Single and paired substitutions in a nanobody against a winged helix DNA-binding domain-containing protein

The target is a winged helix DNA-binding domain-containing protein from Bacteroidota.

Target sequence: MFKDLNPILHSQLRLTIISFLVSNGKSDFNKLKEISNATSGNISVQLKKLEKVNYISITKGFLNNYQHTSIEITKDGIDAFEEYVNAIKQYLK

Starting nanobody, numbered sequentially from its first residue: QVQLVESGGGLVQAEGSLRLSCLVSGDVSSILEMGWYRQAPGKQREFVARIGYGGTIKYADSVRGRFTISKDNSKKTLYLQMGSLQPEDTAVYYCRLVSDDQYWGQGTQVTVSS

Co-folded model of the target and the binder:
């Protein structure tokens, strides 16, 4: 039986962001933009969607006088990703 | 506006049972997840149980086998049946709903006396 896929994670960009963060725990805005090849505006929108449901935590500050945005995966985000991966396995049959 | 109202808390002796309810009011388009969390005095809020997208159920190790989460979509109500209660289960229990955002109830107190 095919499982429904979590629509928050059923997005190429959001899935890329979450997958990278699960592997690395923590990252920053510029790194996520680099790995996803997405615009700053699009990354910002997707990060807000993930933060609203508590899949990531966002901390803004400065590093060497430049604005720096740190992004970290939460336990909710890790669990949601694992559930998504298990659900997608049903489509590999 | 989405509101979550918990009820069913109270004082109970060890090994006793309680059933918590969480009534969802307001317009919610898609519910991805509903669950229960709890917070004891001086501790961080912790996960208790969840019904995820597609109906997948997960429990914290500390409550597995003693608590049962369920929902009744027709009544827009989430339940937590708590059995074999111990003093360590004393906490404020919160209902959580995830859709396009996350929503929390104001909590219901559960106190388990020894």
């Amino acid at each position: 039986m095919f499982k429904d896929l979590n629509p928050i994670l059923h997005s190429q960009l959001r899935l890329t962001i979450i997958s990278f963060l699960v592997s690395n725990g923590k990252s920053d805005f510029n790194k996520l933009k680099e790995i996803s090849n997405a615009t700053s505006g699009n990354i910002s929108v997707q990060l807000k969607k993930l933060e609203k449901v508590n899949y990531i935590s966002i901390t803004k500050g400065f590093l060497n006088n430049y604005q720096h945005t740190s992004i970290e995966i939460t336990k909710d985000g890790i669990d949601a990703f694992e559930e998504y991966v298990n659900a997608i396995k049903q489509y590999l049959k | 506006q989405v509101q979550l109202v918990e009820s069913g808390g109270g004082l109970v002796q060890a090994e006793g049972s309680l059933r918590l309810s969480c009534l969802v009011s307001g317009d919610v388009s898609s519910i991805l997840e509903m669950g229960w969390y709890r917070q004891a005095p001086g501790k961080q809020r912790e996960f208790v149980a969840r019904i995820g997208y597609g109906g997948t159920i997960k429990y914290a190790d500390s409550v597995r086998g003693r608590f049962t989460i369920s929902k009744d979509n027709s009544k827009k109500t989430l339940y937590l049946q708590m059995g074999s209660l111990q003093p360590e289960d004393t906490a404020v229990y919160y209902c959580r709903l995830v859709s396009d955002d996350q929503y929390w109830g104001q909590g219901t107190q559960v106190t388990v006396s020894s």

Every structure and outcome below is computed, not measured: these are the effects a structure prediction model leads us to expect, and real binding may differ.

The first candidate carries p.Tyr53Phe. Tyr53 sits in CDR2, the second of the nanobody's three variable loops, and packs against the target's Asp4, Leu5, Asn6 and Pro7, a loop near the start of its chain. The substitution removes one hydroxyl and keeps the aromatic ring. Quick pass on p.Tyr53Phe: it seems binding-neutral in the prediction, so the starting design remains the current lead. Phe53 packs on the same four target residues. The likely reason is that the ring does most of the work here, and the ring is unchanged.

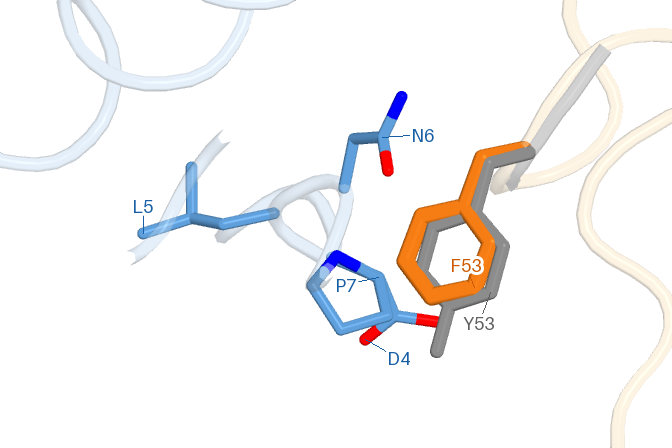
Close-up of p.Tyr53Phe, with the old side chain in gray, the new one in orange and target residues Asp4, Leu5, Asn6 and Pro7 in blue. Here and below, any dashes link polar atoms that lie close in one sampled model; some don't hold up in repeat predictions, and the text doesn't count them.

The next candidate is p.Arg96Lys + p.Asp101Glu, both in CDR3. In the current lead, Arg96 forms a salt bridge with the target's Asp76, and its side chain hydrogen-bonds to the backbone of the target's Val53. Asp101 packs on the target's Lys52. Predicted affinity for the p.Arg96Lys + p.Asp101Glu variant stays about the same, and the lead does not change. The model places neither new side chain reliably, so the contacts offer little explanation. Both substitutions do preserve charge, which may be why little is lost, though the pair cannot be separated.

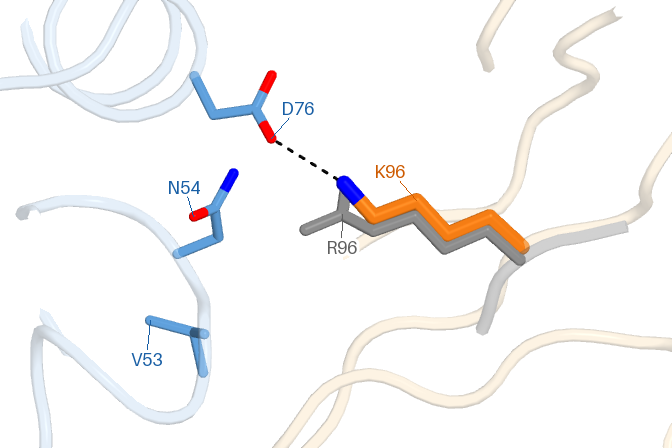
Close-up of p.Arg96Lys, with target residues Val53, Asn54 and Asp76.

Now p.Arg96Gln alone, again on the starting design. The arginine it replaces pairs with the target's Asp76 and reaches the backbone of Val53. Glutamine is still polar but carries no charge. I'd call p.Arg96Gln a predicted loser for binding the target, and the lead stays put. Gln96 has no dependable position in the model. A plausible reason is the missing positive charge opposite Asp76, since a neutral side chain cannot form a salt bridge.

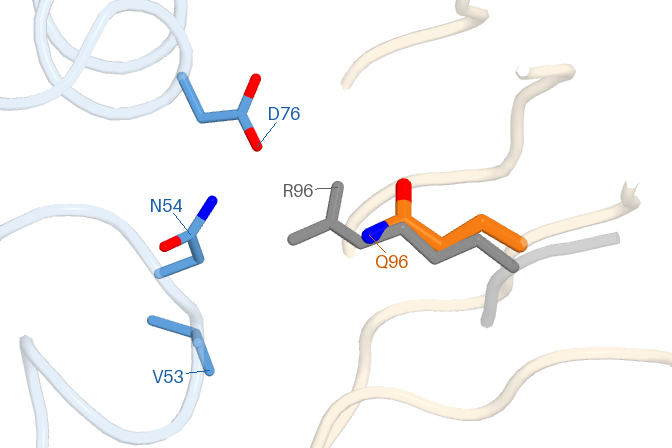
Close-up of p.Arg96Gln, with target residues Val53, Asn54 and Asp76.

The next candidate combines p.Tyr53Ser in CDR2 with p.Val98Ile in CDR3. Tyr53 covers the target's Asp4, Leu5, Asn6 and Pro7, while Val98 packs on the target's Val53. One substitution strips away an aromatic ring; the other slightly enlarges a greasy side chain. Assuming the binder acquires p.Tyr53Ser + p.Val98Ile, the complex is expected to be about as stable as before, so the lead is retained. Neither new side chain is placed with confidence. The contacts do not explain the tie, and the pair cannot tell us whether one change offsets the other.

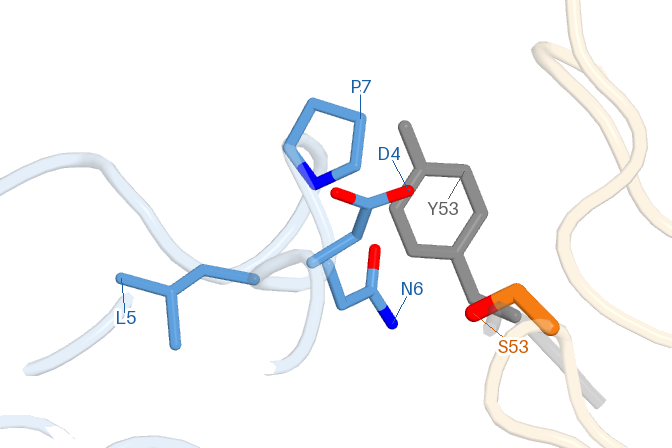
Close-up of p.Tyr53Ser, with target residues Asp4, Leu5, Asn6 and Pro7.

Back in CDR3, p.Arg96Leu replaces the same arginine, with its Asp76 salt bridge and its hydrogen bond to the Val53 backbone, by a greasy side chain. Quick pass on p.Arg96Leu: the model expects it to hurt binding, and the lead is unchanged. Leu96 has no trustworthy position. Leucine can neither pair with the acidic Asp76 nor hydrogen-bond through its side chain, which is probably why it suits this spot poorly.

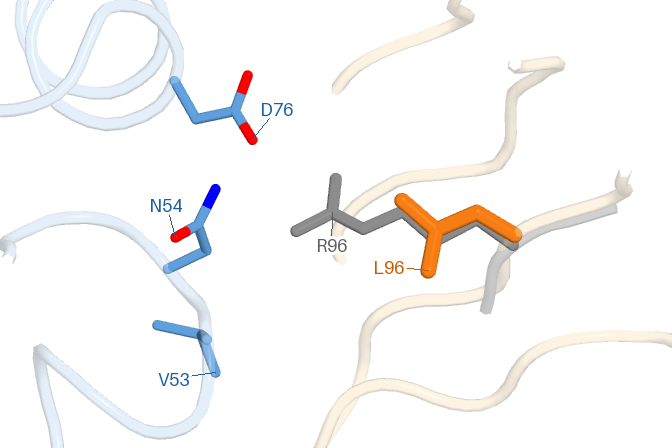
Close-up of p.Arg96Leu, with target residues Val53, Asn54 and Asp76.

The next candidate, p.Glu33Ser, lies in CDR1. Glu33 only grazes the target's Tyr55, so the substitution exchanges a charged side chain at the margin for a small, neutral one. Predicted affinity for the p.Glu33Ser variant goes up, and this design becomes the current lead. Ser33 itself makes no lasting contact with the target. The changes appear elsewhere: Leu32 now also packs on the target's Val53, Lys58 adds a salt bridge with Glu82, and Gln102 packs on Asn54, while Arg96 loses its hydrogen bond to the Val53 backbone. Perhaps a negative charge with no clear partner was a small burden.

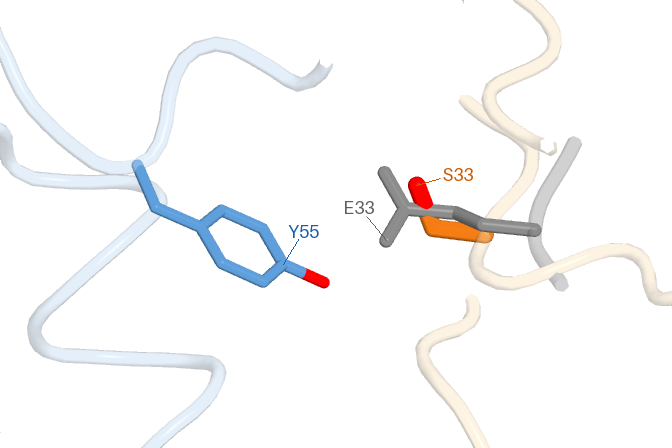
Close-up of p.Glu33Ser, with target residue Tyr55.

On this new lead, p.Tyr53Phe is tried again. Tyr53 still packs on the target's Asp4, Leu5, Asn6 and Pro7, and its backbone now hydrogen-bonds to Glu83 in a target helix. I'd call p.Tyr53Phe a predicted winner for binding the target this time, and it is carried forward. Phe53 keeps every one of those contacts, including the one made by the backbone. The contacts therefore do not explain the gain. They show only that the hydroxyl is not needed for them, and that the same substitution can be judged differently on a different background.

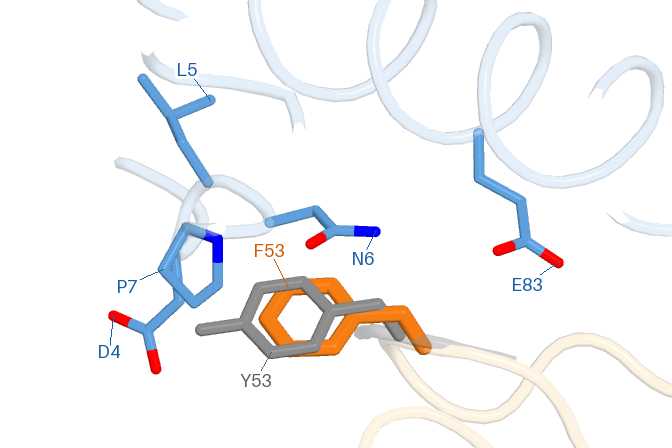
Close-up of p.Tyr53Phe, with target residues Asp4, Leu5, Asn6, Pro7 and Glu83.

Next comes p.Phe53Arg, which puts a long, positively charged side chain where the phenylalanine packs on Asp4, Leu5, Asn6 and Pro7 and its backbone bonds to Glu83. Assuming the binder acquires p.Phe53Arg, the complex is expected to be far less stable, and the lead stays as it was. The model finds no reliable position for Arg53. Acidic neighbours might seem inviting to arginine, but a charged group probably makes a poor replacement for an aromatic ring against Leu5 and Pro7.

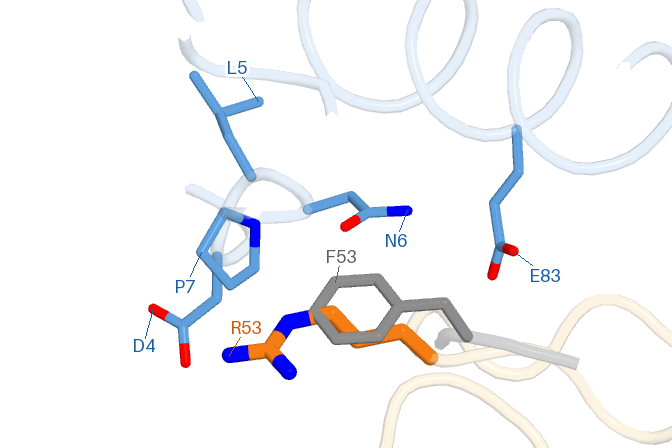
Close-up of p.Phe53Arg, with target residues Asp4, Leu5, Asn6, Pro7 and Glu83.

The next candidate, p.Phe53Leu, starts from the same phenylalanine and the same contacts, but keeps the side chain greasy while giving up the ring. Quick pass on p.Phe53Leu: it seems to hurt binding, as modelled, and is not kept. Leu53 packs only on Asp4 and Asn6. Elsewhere, Lys58 loses its salt bridge with Glu82, and Gln102 no longer packs on Val53 or Asn54. Leucine is smaller than phenylalanine and not aromatic, so it likely covers this patch less well.

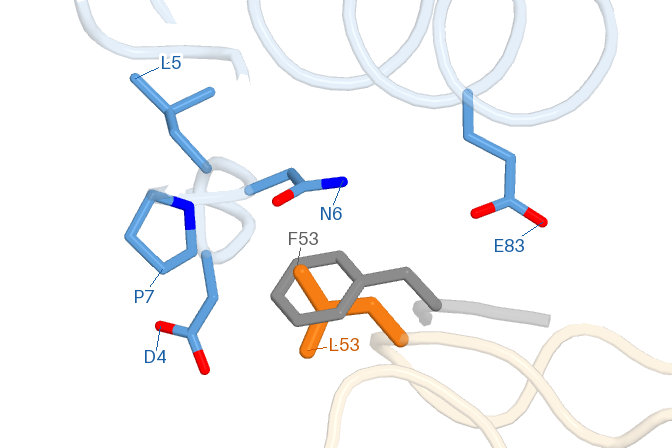
Close-up of p.Phe53Leu, with target residues Asp4, Leu5, Asn6, Pro7 and Glu83.

In CDR1, p.Leu32Ile swaps one greasy side chain for another of the same size but different branching. Leu32 packs on the target's Pro7. Predicted affinity for the p.Leu32Ile variant goes down, so the lead holds. Ile32 actually touches more of the target locally: Asn6, Pro7 and Ile8. Arg96 also regains its hydrogen bond to the Val53 backbone. Against that, Lys58 loses Glu82, and Gln102 loses Val53 and Asn54. The altered side-chain shape may cost more at a distance than it earns nearby.

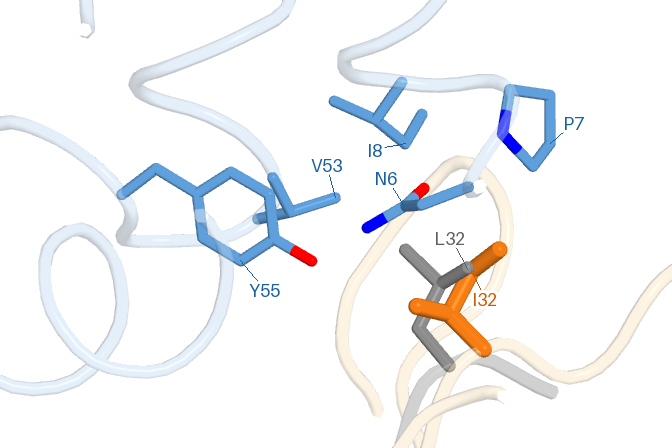
Close-up of p.Leu32Ile, with target residues Asn6, Pro7, Ile8, Val53 and Tyr55.

The next candidate, p.Gly52Arg, is in CDR2. Gly52 has no side chain beyond a hydrogen and comes only marginally close to the target's Glu83. Arginine adds length and positive charge near that acidic residue. I'd call p.Gly52Arg a heavy predicted loser for binding the target, and the lead is unchanged. Arg52 cannot be placed with confidence, so the contacts do not explain the drop. The result does caution that opposite charges on paper need not become a salt bridge.

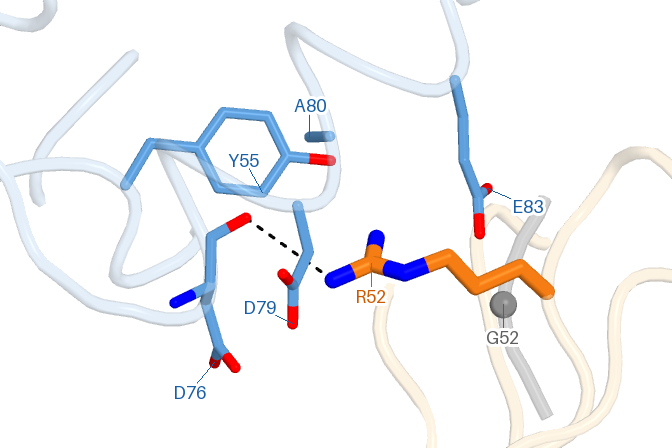
Close-up of p.Gly52Arg, with target residues Tyr55, Asp76, Asp79, Ala80 and Glu83.

Now p.Phe53Pro + p.Asp100Glu. Phe53 packs on the target's Asp4, Leu5, Asn6 and Pro7, with its backbone bonded to Glu83; Asp100, in CDR3, lightly brushes Lys52 and Val53. Assuming the binder acquires p.Phe53Pro + p.Asp100Glu, the complex is expected to be much less stable, and the lead remains. Neither replacement has a dependable position. Proline lacks the aromatic ring and stiffens the backbone, which may contribute, but the pair does not isolate its effect from that of the longer acidic side chain.

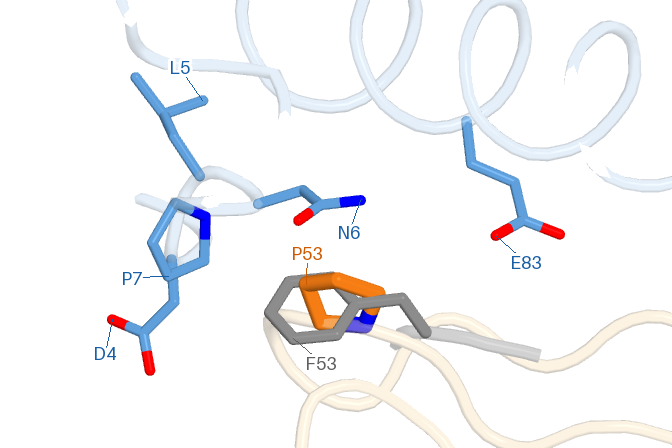
Close-up of p.Phe53Pro, with target residues Asp4, Leu5, Asn6, Pro7 and Glu83.

At the CDR3 arginine, p.Arg96Asn brings in a shorter, neutral, polar side chain. In this lead, Arg96 holds a salt bridge with the target's Asp76. Quick pass on p.Arg96Asn: it seems to hurt binding badly in the prediction, and it is dropped. Asn96 makes no lasting contact with the target. As with the other neutral side chains tried here, the likely problem is that nothing replaces the positive charge facing Asp76.

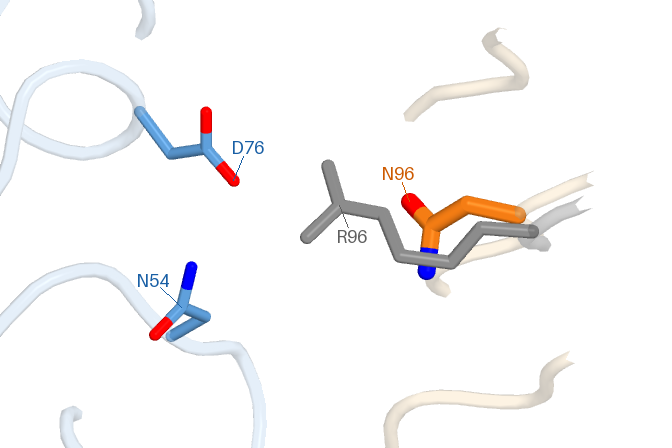
Close-up of p.Arg96Asn, with target residues Asn54 and Asp76.

The next candidate joins p.Ser30Val in CDR1 to p.Lys58Arg in CDR2. Ser30 has no stable contact with the target. Lys58 packs on Asp79 and forms salt bridges with Asp79 and Glu82, both in a target helix. Predicted affinity for the p.Ser30Val + p.Lys58Arg variant goes up, and both substitutions enter the current lead. Val30 now packs on the target's Pro7, while Arg58 reproduces all the lysine's contacts. An added greasy contact with the charge pairing preserved fits the gain, though the shares of the two changes are unknown.

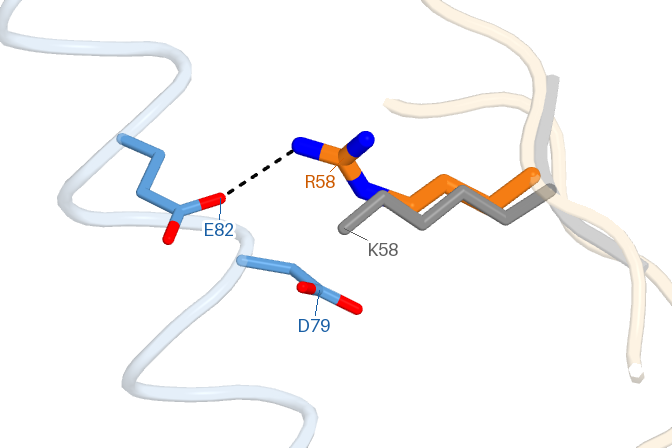
Close-up of p.Lys58Arg, with target residues Asp79 and Glu82.

On that lead, p.Val30Arg + p.Leu32Tyr changes two CDR1 positions. Val30 packs on the target's Pro7, and Leu32 packs on Pro7, Ile8 and Val53. I'd call p.Val30Arg + p.Leu32Tyr a predicted loser for binding the target, by a wide margin, so neither is kept. Arg30 still packs on Pro7, and Tyr32 reaches Asn6, Pro7 and Ile8 but not Val53. Larger, more polar side chains may suit this greasy area less well, but the pair leaves the blame undivided.

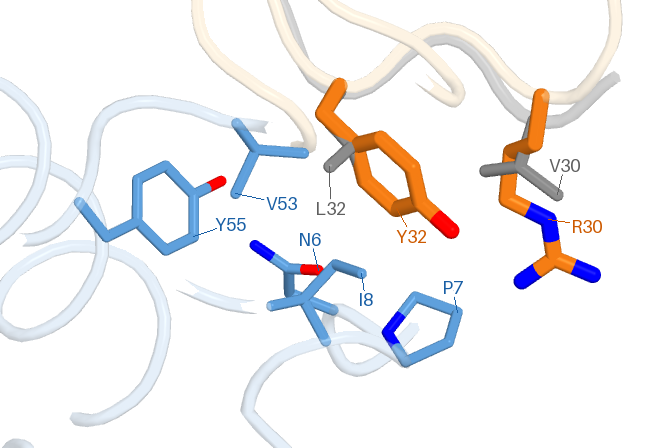
Close-up of p.Val30Arg + p.Leu32Tyr, with target residues Asn6, Pro7, Ile8, Val53 and Tyr55.

The next candidate is p.Val28Ile + p.Gly52Leu. Val28, in CDR1, has no steady contact with the target, and Gly52, in CDR2, just reaches Glu83. Assuming the binder acquires p.Val28Ile + p.Gly52Leu, the complex is expected to be more stable, and this becomes the current lead. Ile28 still makes no steady contact, whereas Leu52 packs on the target's Asp79 and Glu83. The backbones of Gly54, Gly55 and Thr56 also gain hydrogen bonds to Glu83. The new side-chain surface at position 52 may help, but the pair does not prove it.

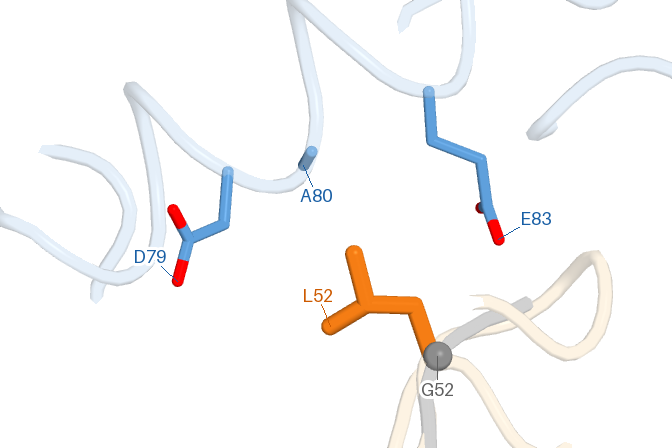
Close-up of p.Gly52Leu, with target residues Asp79, Ala80 and Glu83.

In p.Phe53Lys, a flexible, positively charged side chain replaces the ring that packs on the target's Asp4, Leu5, Asn6 and Pro7. Quick pass on p.Phe53Lys: the prediction is that it hurts binding, and the lead stands. Lys53 does form a salt bridge with Asp4, and Arg50 additionally packs on Asp76, but Leu32 no longer packs on Val53. One new charge pair probably does not repay the loss of aromatic packing.

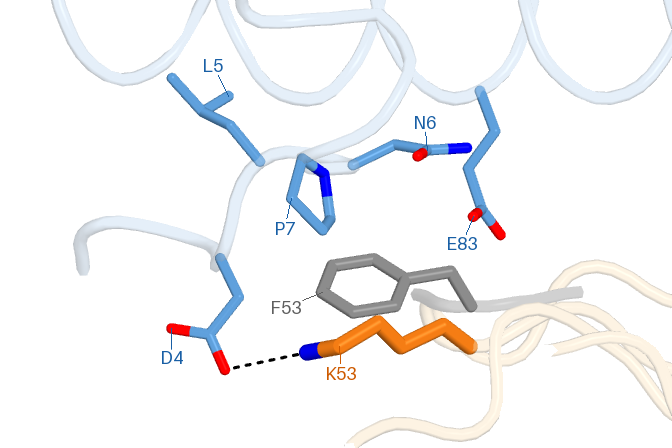
Close-up of p.Phe53Lys, with target residues Asp4, Leu5, Asn6, Pro7 and Glu83.

The next candidate, p.Arg50Tyr, also lies in CDR2. Arg50 forms salt bridges with the target's Asp76 and Asp79, so the substitution surrenders a positive charge facing two acids. Predicted affinity for the p.Arg50Tyr variant goes up, and it becomes the current lead. Tyr50 hydrogen-bonds to both aspartates and packs on them as well, and Phe47, in the framework beside the loops, now packs on the target's Lys75. Tyrosine probably succeeds because it combines a polar hydroxyl with a broad ring.

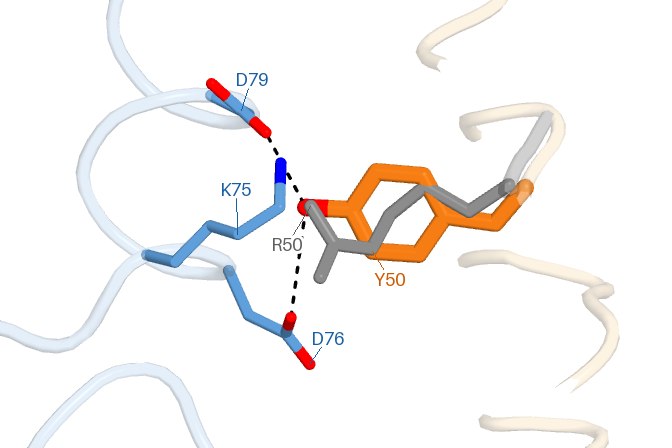
Close-up of p.Arg50Tyr, with target residues Lys75, Asp76 and Asp79.

In CDR3, p.Ser99Phe replaces a small side chain that barely meets the target's Val53 with a large aromatic one. I'd call p.Ser99Phe a strong predicted loser for binding the target, and the lead is not replaced. Phe99 has no reliable position, so the contacts say little. Its bulk may simply be hard to accommodate here.

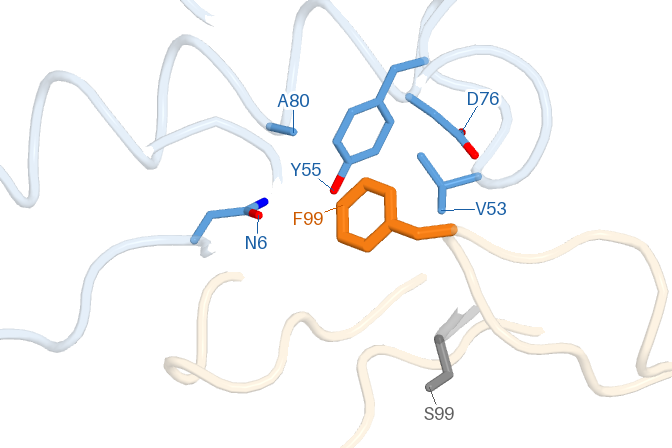
Close-up of p.Ser99Phe, laid onto the earlier design's pose, with target residues Asn6, Val53, Tyr55, Asp76 and Ala80.

The overall best is therefore the p.Arg50Tyr design, which also carries Ile28, Val30, Ser33, Leu52, Phe53 and Arg58. It is predicted to bind far better than the starting nanobody, through a confidently modelled interface.

Final nanobody: QVQLVESGGGLVQAEGSLRLSCLVSGDISVILSMGWYRQAPGKQREFVAYILFGGTIRYADSVRGRFTISKDNSKKTLYLQMGSLQPEDTAVYYCRLVSDDQYWGQGTQVTVSS

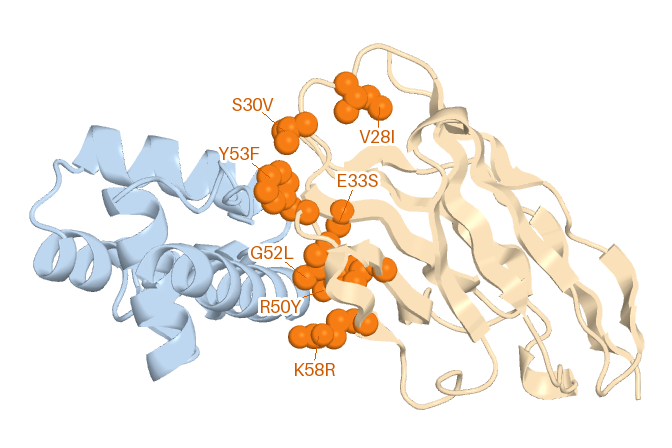
The whole final complex, with the target in pale blue, the binder in pale orange and the side chains that differ from the start as orange spheres.

What does this target want from a binder? Against its loop from Asp4 to Pro7, the predictions favor an aromatic side chain at binder position 53. Phenylalanine serves best on the later leads; leucine, lysine and arginine all fall behind. Serine tied early on, but only alongside Ile98, so the ring's value may depend on the background. Nearby, leucine at 32 is favored over isoleucine, and valine at 30 looks useful, though it arrived together with Arg58.

Against the acidic helix, the predictions favor a positive charge at 96, facing Asp76: glutamine, leucine and asparagine all lose there, while lysine held level in a pair with Glu101. A positive charge also suits 58, facing Asp79 and Glu82. Charge is not the only answer to acids, since tyrosine at 50 outdoes arginine by bonding to and packing on Asp76 and Asp79. At 52, leucine is promising, with the reservation that it came with Ile28, while arginine is best avoided.

Around Lys52, Val53 and Asn54, the final design relies on Asp101, Val98 and Gln102, which are reasonable to keep though little tested. The predictions also favor serine over glutamate at 33 and advise against a bulky phenylalanine at 99.